# A minibinder for a ricin B lectin

Our target is a ricin B lectin from Pseudonocardiaceae, possibly a single domain of the protein.

Target sequence: MITYYSAYDNDPPGSRAIAHPNARHSQAGGTGTYADPLTLASDPREIAVGTLVYVPTVQKYFVMEDDCESCIAEWGDGRVPHLDLFMPNGNDSSVTACQHQLTPEGRVTVELNPPPGRTVSSTPLYSGGRCFSG

Starting binder sequence: QMVTVTVTFEDESATFEVDENSPAARRYRKYLRSARQQEERAERARRRFFRAFVERMKAQVAAERAAA

Every structure and binding outcome here is a computer prediction rather than a measurement.

## Along the binder's helices

We begin with Ser34Asp/Arg44Ala. When this pair is modeled, the complex is destabilized, and the binder's placement becomes uncertain. In the parent sequence, our best design so far, Ser34 hydrogen-bonds to the backbone of target Glu69 and Ser70, and Arg44 bonds to target His100. Aspartate beside Glu69 may be repelled, though either mutation could be responsible.

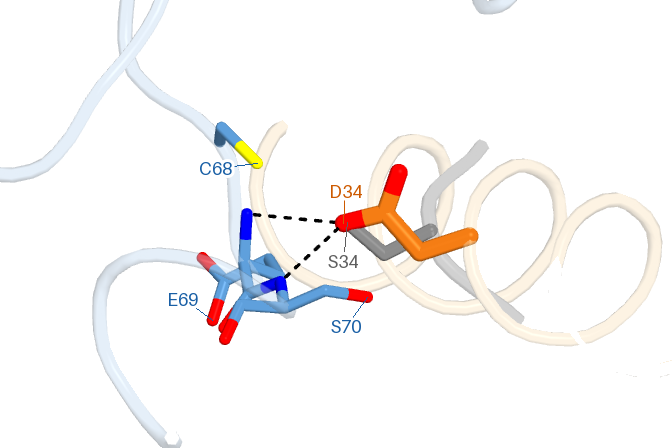
Ser34Asp near target Cys68, Glu69 and Ser70, with the old side chain gray, the new one orange and target residues blue. The close-ups each come from a single predicted structure, whose polar contacts are dashed; the text follows the consensus of the predictions, so the two can differ.

If Glu40Tyr/Arg48Lys is tested, it is predicted to come out ahead of the parent sequence. Glu40, in the binder's loop, sits near target Asp9, like charge against like; tyrosine removes that charge without making a steady contact itself. On the second helix, Arg48 only grazes target Glu105, whereas lysine forms a salt bridge with target Asp77. Binder Arg41 also gains a bridge to target Glu74. Better charge matching plausibly helps, and we keep both mutations.

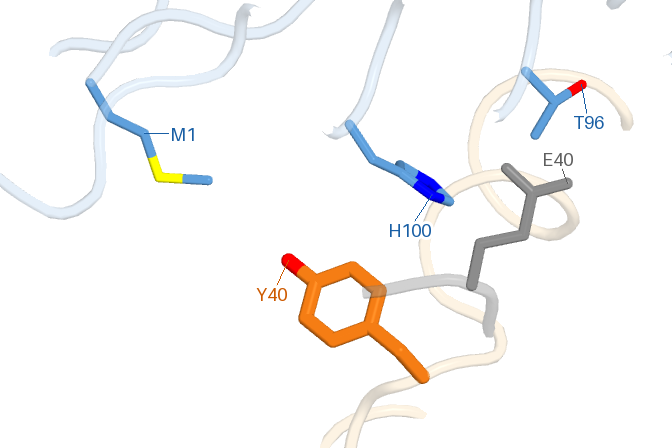
Glu40Tyr, with target Met1, Thr96 and His100.

## The first helix and its neighbors

Once Arg27Pro/Arg29Glu is introduced, the binder is predicted to bind far more loosely, with no reliable placement. Arg27 makes a salt bridge with target Glu69, and Arg29 rests against target Asp11. Proline can distort a helix, and glutamate brings acid toward acid, so either could hurt.

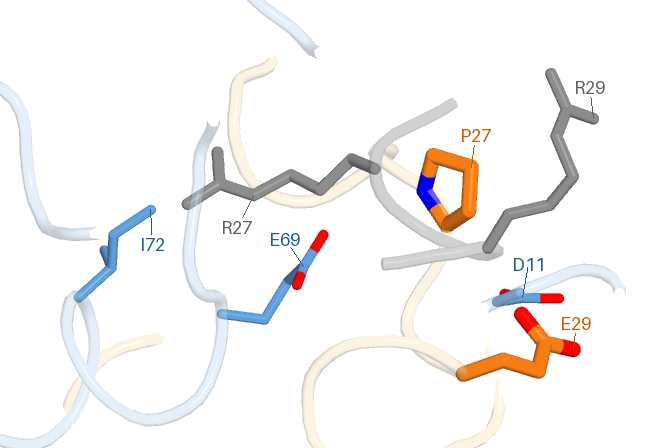
Arg27Pro/Arg29Glu, with target Asp11, Glu69 and Ile72.

One would expect Lys30Ile/Arg33Asn to bind far more weakly than the parent sequence, and its position on the target is unresolved. Both original residues form salt bridges with target Asp66. Lys30 also bonds to the target's Ala17 backbone, and Arg33 to its Asn10 and its Asp67 backbone. The shorter, neutral replacements probably cannot sustain this network.

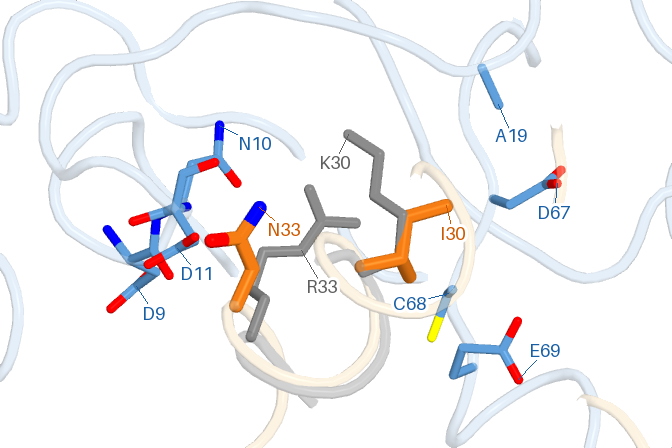
Lys30Ile/Arg33Asn laid onto the earlier design's pose, with target Asp9, Asn10, Asp11, Ala19, Asp67 and Glu69.

Provided Gln37Phe/Phe49Asn is present, the binder's predicted hold loosens sharply, leaving no dependable pose. Gln37 hydrogen-bonds to target Asp84 and the Tyr4 backbone, while Phe49, on the second helix, covers target Glu69, Ser70 and Ala73. A ring may be too bulky at 37, or asparagine too polar at 49.

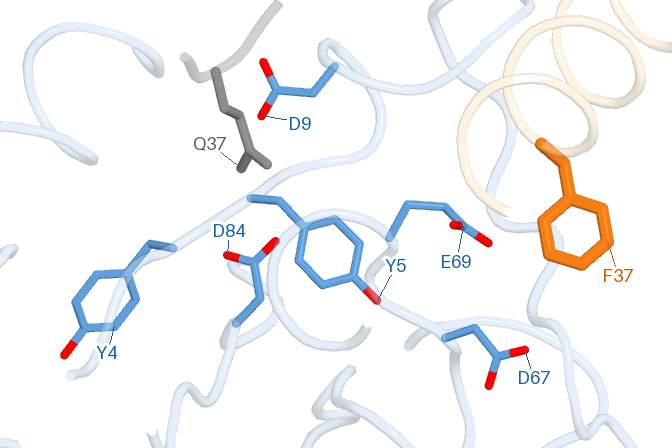
Gln37Phe laid onto the earlier design's pose, with target Tyr4, Tyr5, Asp9 and Asp84.

When Arg29Asp/Leu32Lys/Arg33Met is modeled, the complex is strongly destabilized and its arrangement is uncertain. In the parent sequence, Arg29 and Leu32 both touch target Asp11. Aspartate at 29 may be repelled there, and methionine at 33, though long, lacks the charge that pairs arginine with target Asp66.

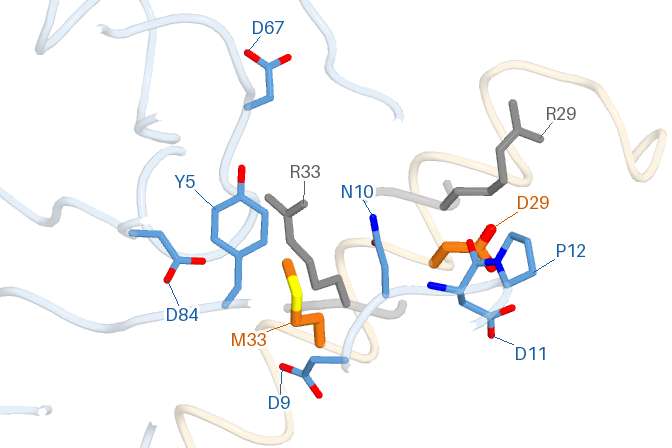
Arg29Asp/Arg33Met, with target Tyr5, Asp9, Asn10, Asp11 and Asp67.

If Ser13Thr/Ser34Asp/Lys48Arg is tested, we expect it to fall far behind the parent sequence, without a trustworthy pose. Ser13, on a binder strand, has no regular target contact, while Lys48 supplies the bridge to target Asp77. Both designs carrying Asp34 fare poorly, which suggests that acid is unwelcome beside target Glu69, although neither isolates it.

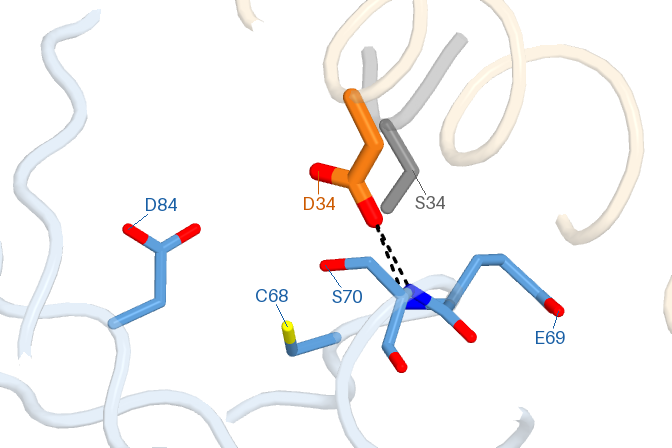
Ser34Asp, with target Cys68, Glu69, Ser70 and Asp84.

Once Gln37Ser/Arg44Ala/Phe49Leu is adopted, the binder is predicted to bind far more tightly. Serine gives up glutamine's hydrogen bonds and nestles against target Tyr5 and Asp9. Arg44 has already lost its steady contact, and alanine adds none. Leu49 still covers target Glu69 and Ser70, though no longer Ala73.

Nearby, binder Arg36 gains a salt bridge to target Asp11 and Gln38 a hydrogen bond to target Ser70, while Ser34 loses some contact. Perhaps smaller side chains let the helices seat better. We carry all three mutations forward, and notice that Ala44, part of our unsuccessful opening pair, is tolerated here.

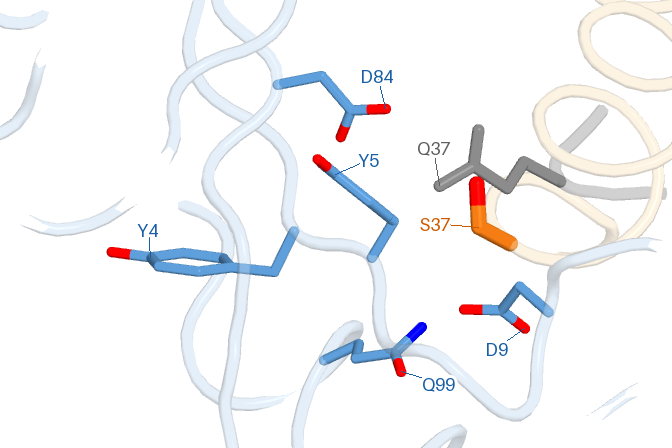
Gln37Ser, with target Tyr4, Tyr5, Asp9, Asp84 and Gln99.

## The loop and the helices on either side

One would expect Leu32Ile/Arg41Ala to bind far more weakly than this parent sequence. Isoleucine preserves the contact with target Asp11, but alanine loses arginine's contact with target Met1 and its bridge to Glu74. Binder Tyr40 also loses a hydrogen bond it now makes to target Thr103. The missing arginine seems the likelier cause, though isoleucine also suits a helix less well than leucine.

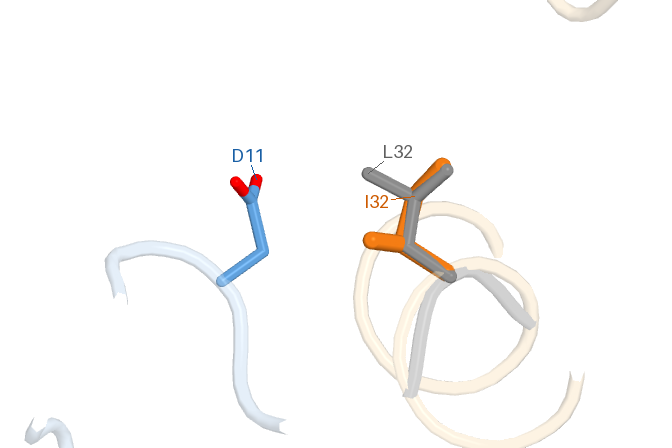
Leu32Ile beside target Asp11.

Provided Lys30Gln/Arg36Trp is present, the modeled hold loosens greatly, and the binder has no settled position. Arg36 bonds to the backbone of target Asp9 and Asn10 and pairs with Asp11, while Lys30 pairs with target Asp66. Both replacements can donate hydrogen bonds, but neither offers the positive charge these acids appear to favor.

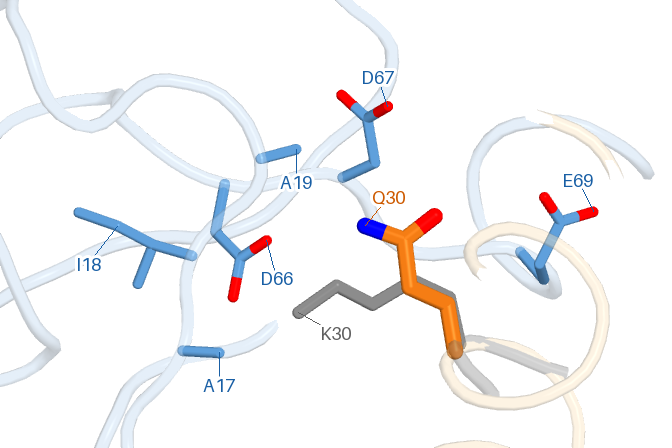
Lys30Gln laid onto the earlier design's pose, with target Ala17, Ala19 and Asp66.

When Arg27Lys/Arg41Tyr is modeled, the complex is greatly destabilized, with no convincing arrangement. Lysine retains the charge that Arg27 presents to target Glu69, although its reach is shorter. Tyrosine cannot reproduce the salt bridge from Arg41 to target Glu74, which may be the greater loss.

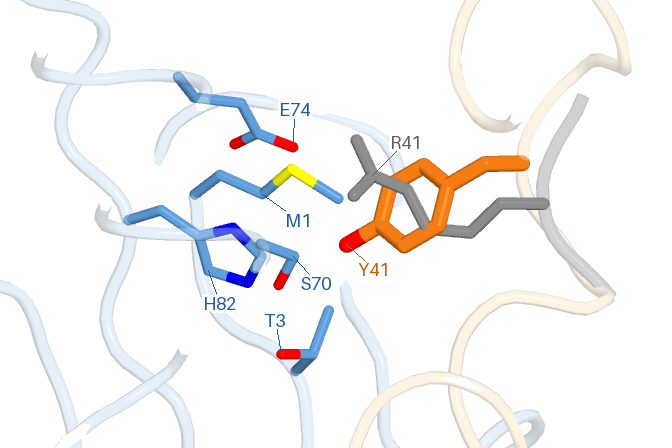
Arg41Tyr laid onto the earlier design's pose, with target Met1, Thr3, Glu74 and His82.

If Ala52His/Phe53Ile is tested, it is predicted to come out ahead of the parent sequence. On the second helix, Ala52 touches only target Ala73; histidine also reaches target Ile72 and Glu69, hydrogen-bonding to the latter. Ile53 sits against Glu69, which phenylalanine merely brushes. Binder Ser34 also regains side-chain contact with target Ser70. The pair seems to fit this target helix more snugly, and we keep both.

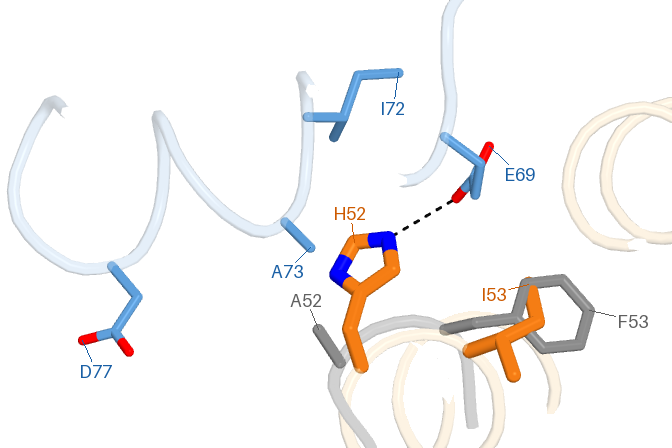
Ala52His/Phe53Ile, with target Glu69, Ile72, Ala73 and Asp77.

## Facing the target's aspartates

Once Arg33Met/Gln38His is introduced, the binder is predicted to bind much more loosely. Methionine still lies against target Tyr5, Asp9 and Asn10, but loses arginine's hydrogen bonds and its bridge to Asp66. His38 trades glutamine's bond to target Ser70 for bonds to Thr3 and Asp84. Filling the space at 33 is apparently not enough, although histidine may share the blame.

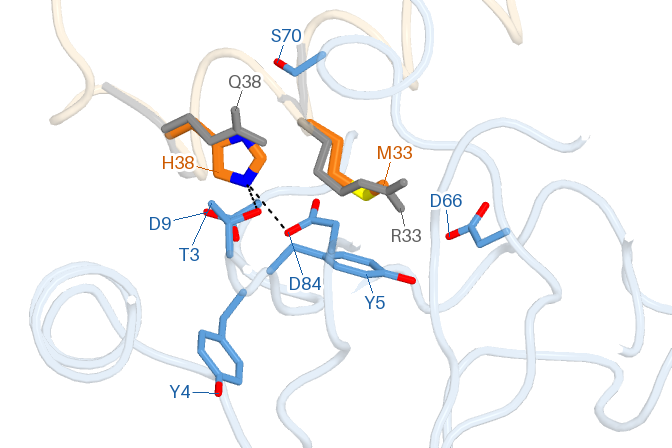
Arg33Met/Gln38His, with target Thr3, Tyr5, Asp9, Asp66, Ser70 and Asp84.

One would expect Lys30Asp/Arg41Ile to bind much more weakly than the parent sequence, and its placement is unclear. The original residues bridge to target Asp66 and Glu74, respectively. Isoleucine removes one positive charge and aspartate reverses the other, probably turning attraction into repulsion.

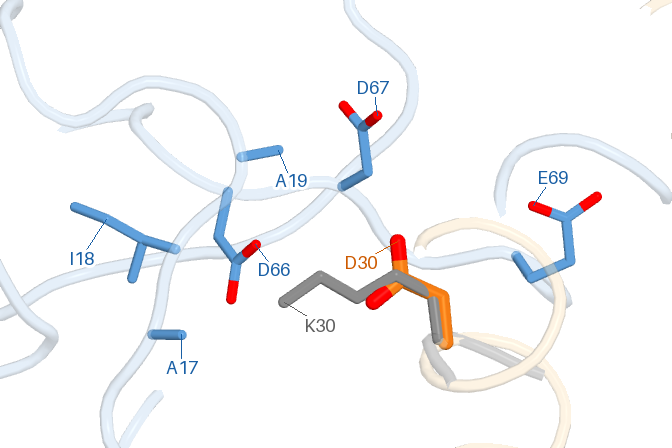
Lys30Asp, with target Ala17, Ala19, Asp66 and Asp67.

Provided Arg33Trp/Arg36Phe/Tyr40Glu is present, the predicted hold slackens severely, and no credible pose emerges. Aromatic rings replace the arginines that pair with target Asp66 and Asp11. Glutamate replaces a tyrosine that lies against target His100 and bonds to Thr103. All three changes make the binder less positive, a likely handicap on this acidic surface.

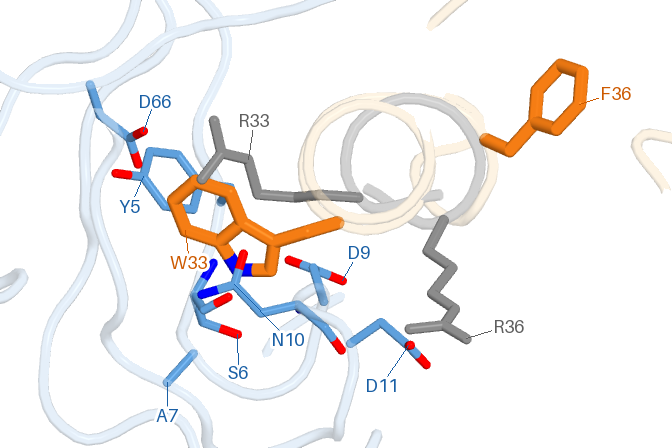
Arg33Trp/Arg36Phe laid onto the earlier design's pose, with target Tyr5, Asp9, Asn10, Asp11 and Asp66.

When Lys30Glu/Arg33Ser/Leu49Phe is modeled, the complex is heavily destabilized and its geometry is in doubt. Target Asp66 loses its lysine and arginine partners and is offered a glutamate instead. Phenylalanine at 49, where leucine meets target Glu69 and Ser70, was workable in earlier parent sequences, so the charge changes are the stronger suspects.

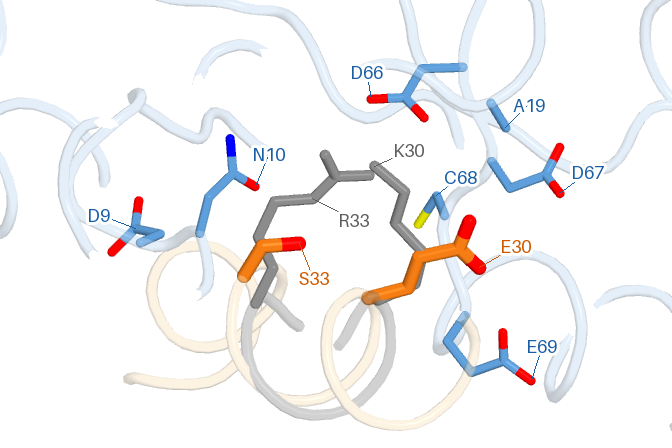
Lys30Glu/Arg33Ser laid onto the earlier design's pose, with target Asp9, Asn10, Asp66 and Asp67.

## The loop and the second helix

If Glu39Lys/Arg56Ala is tested, it is predicted to come out about level with the parent sequence, which we retain. Either residue at loop position 39 only skims target Thr96. Alanine gives up Arg56's salt bridge with target Glu69, while binder Tyr40 and Lys48 gain some contact. That bridge may be dispensable, or the other changes may offset its loss.

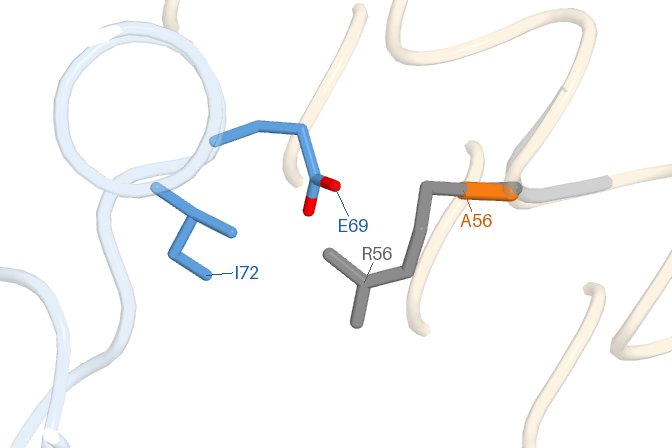
Arg56Ala, with target Glu69 and Ile72.

Once Arg41Tyr/Lys48Ile is introduced, the binder is predicted to bind far more loosely. Tyr41 bonds to target Thr3 and touches His82, and Ile48 leans on target Ala73 and Asp77. However, the salt bridges to target Glu74 and Asp77 disappear, as does binder Arg36's bridge to target Asp11. The new neutral contacts appear to be poor compensation.

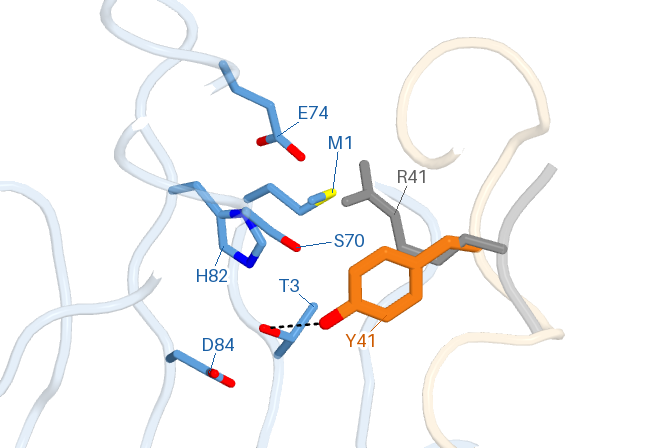
Arg41Tyr, with target Met1, Thr3, Glu74 and His82.

## What this target wants

Our best design carries Gln37Ser/Glu40Tyr/Arg44Ala/Arg48Lys/Phe49Leu/Ala52His/Phe53Ile. It is predicted to bind far better than the starting binder, with a confidently modeled interface.

Final binder sequence: QMVTVTVTFEDESATFEVDENSPAARRYRKYLRSARSQEYRAEAARRKLFRHIVERMKAQVAAERAAA

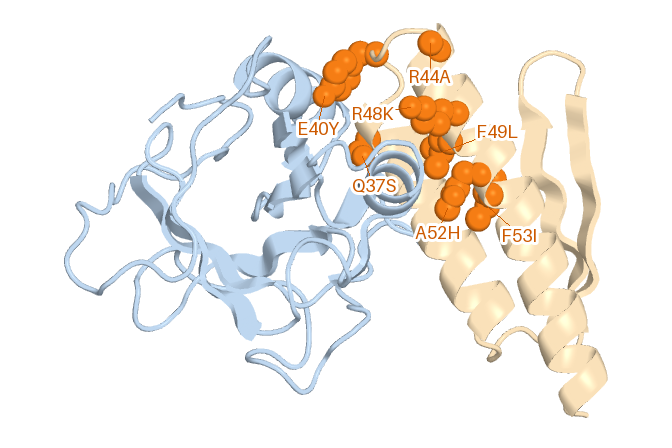
The whole final complex, with the target pale blue, the binder pale orange and side chains that differ from the start as orange spheres.

The predictions favor positive side chains placed against the target's acids. Binder Lys30 and Arg33 meet Asp66, Arg36 meets Asp11, and Arg27 meets Glu69; farther along, Arg41 meets Glu74 and Lys48 meets Asp77. Every design replacing Lys30, Arg33 or Arg41 fares far worse, whereas Arg56 appears less important.

Between these charges, the predictions favor a close fit: small serines at binder positions 34 and 37, glutamine at 38 for target Ser70, and tyrosine at 40 for target His100 and Thr103. On the second helix, they favor aliphatic Leu49 and Ile53 around a hydrogen-bonding His52, all facing target Glu69 and its neighbors.

They argue against acids at binder positions 29, 30, 34 and 40, proline at 27, a bulky ring at 37, and exchanging the central charges for neutral bulk. Because the mutations always come in groups, these preferences are inferred from combinations, and no single substitution has earned the credit alone.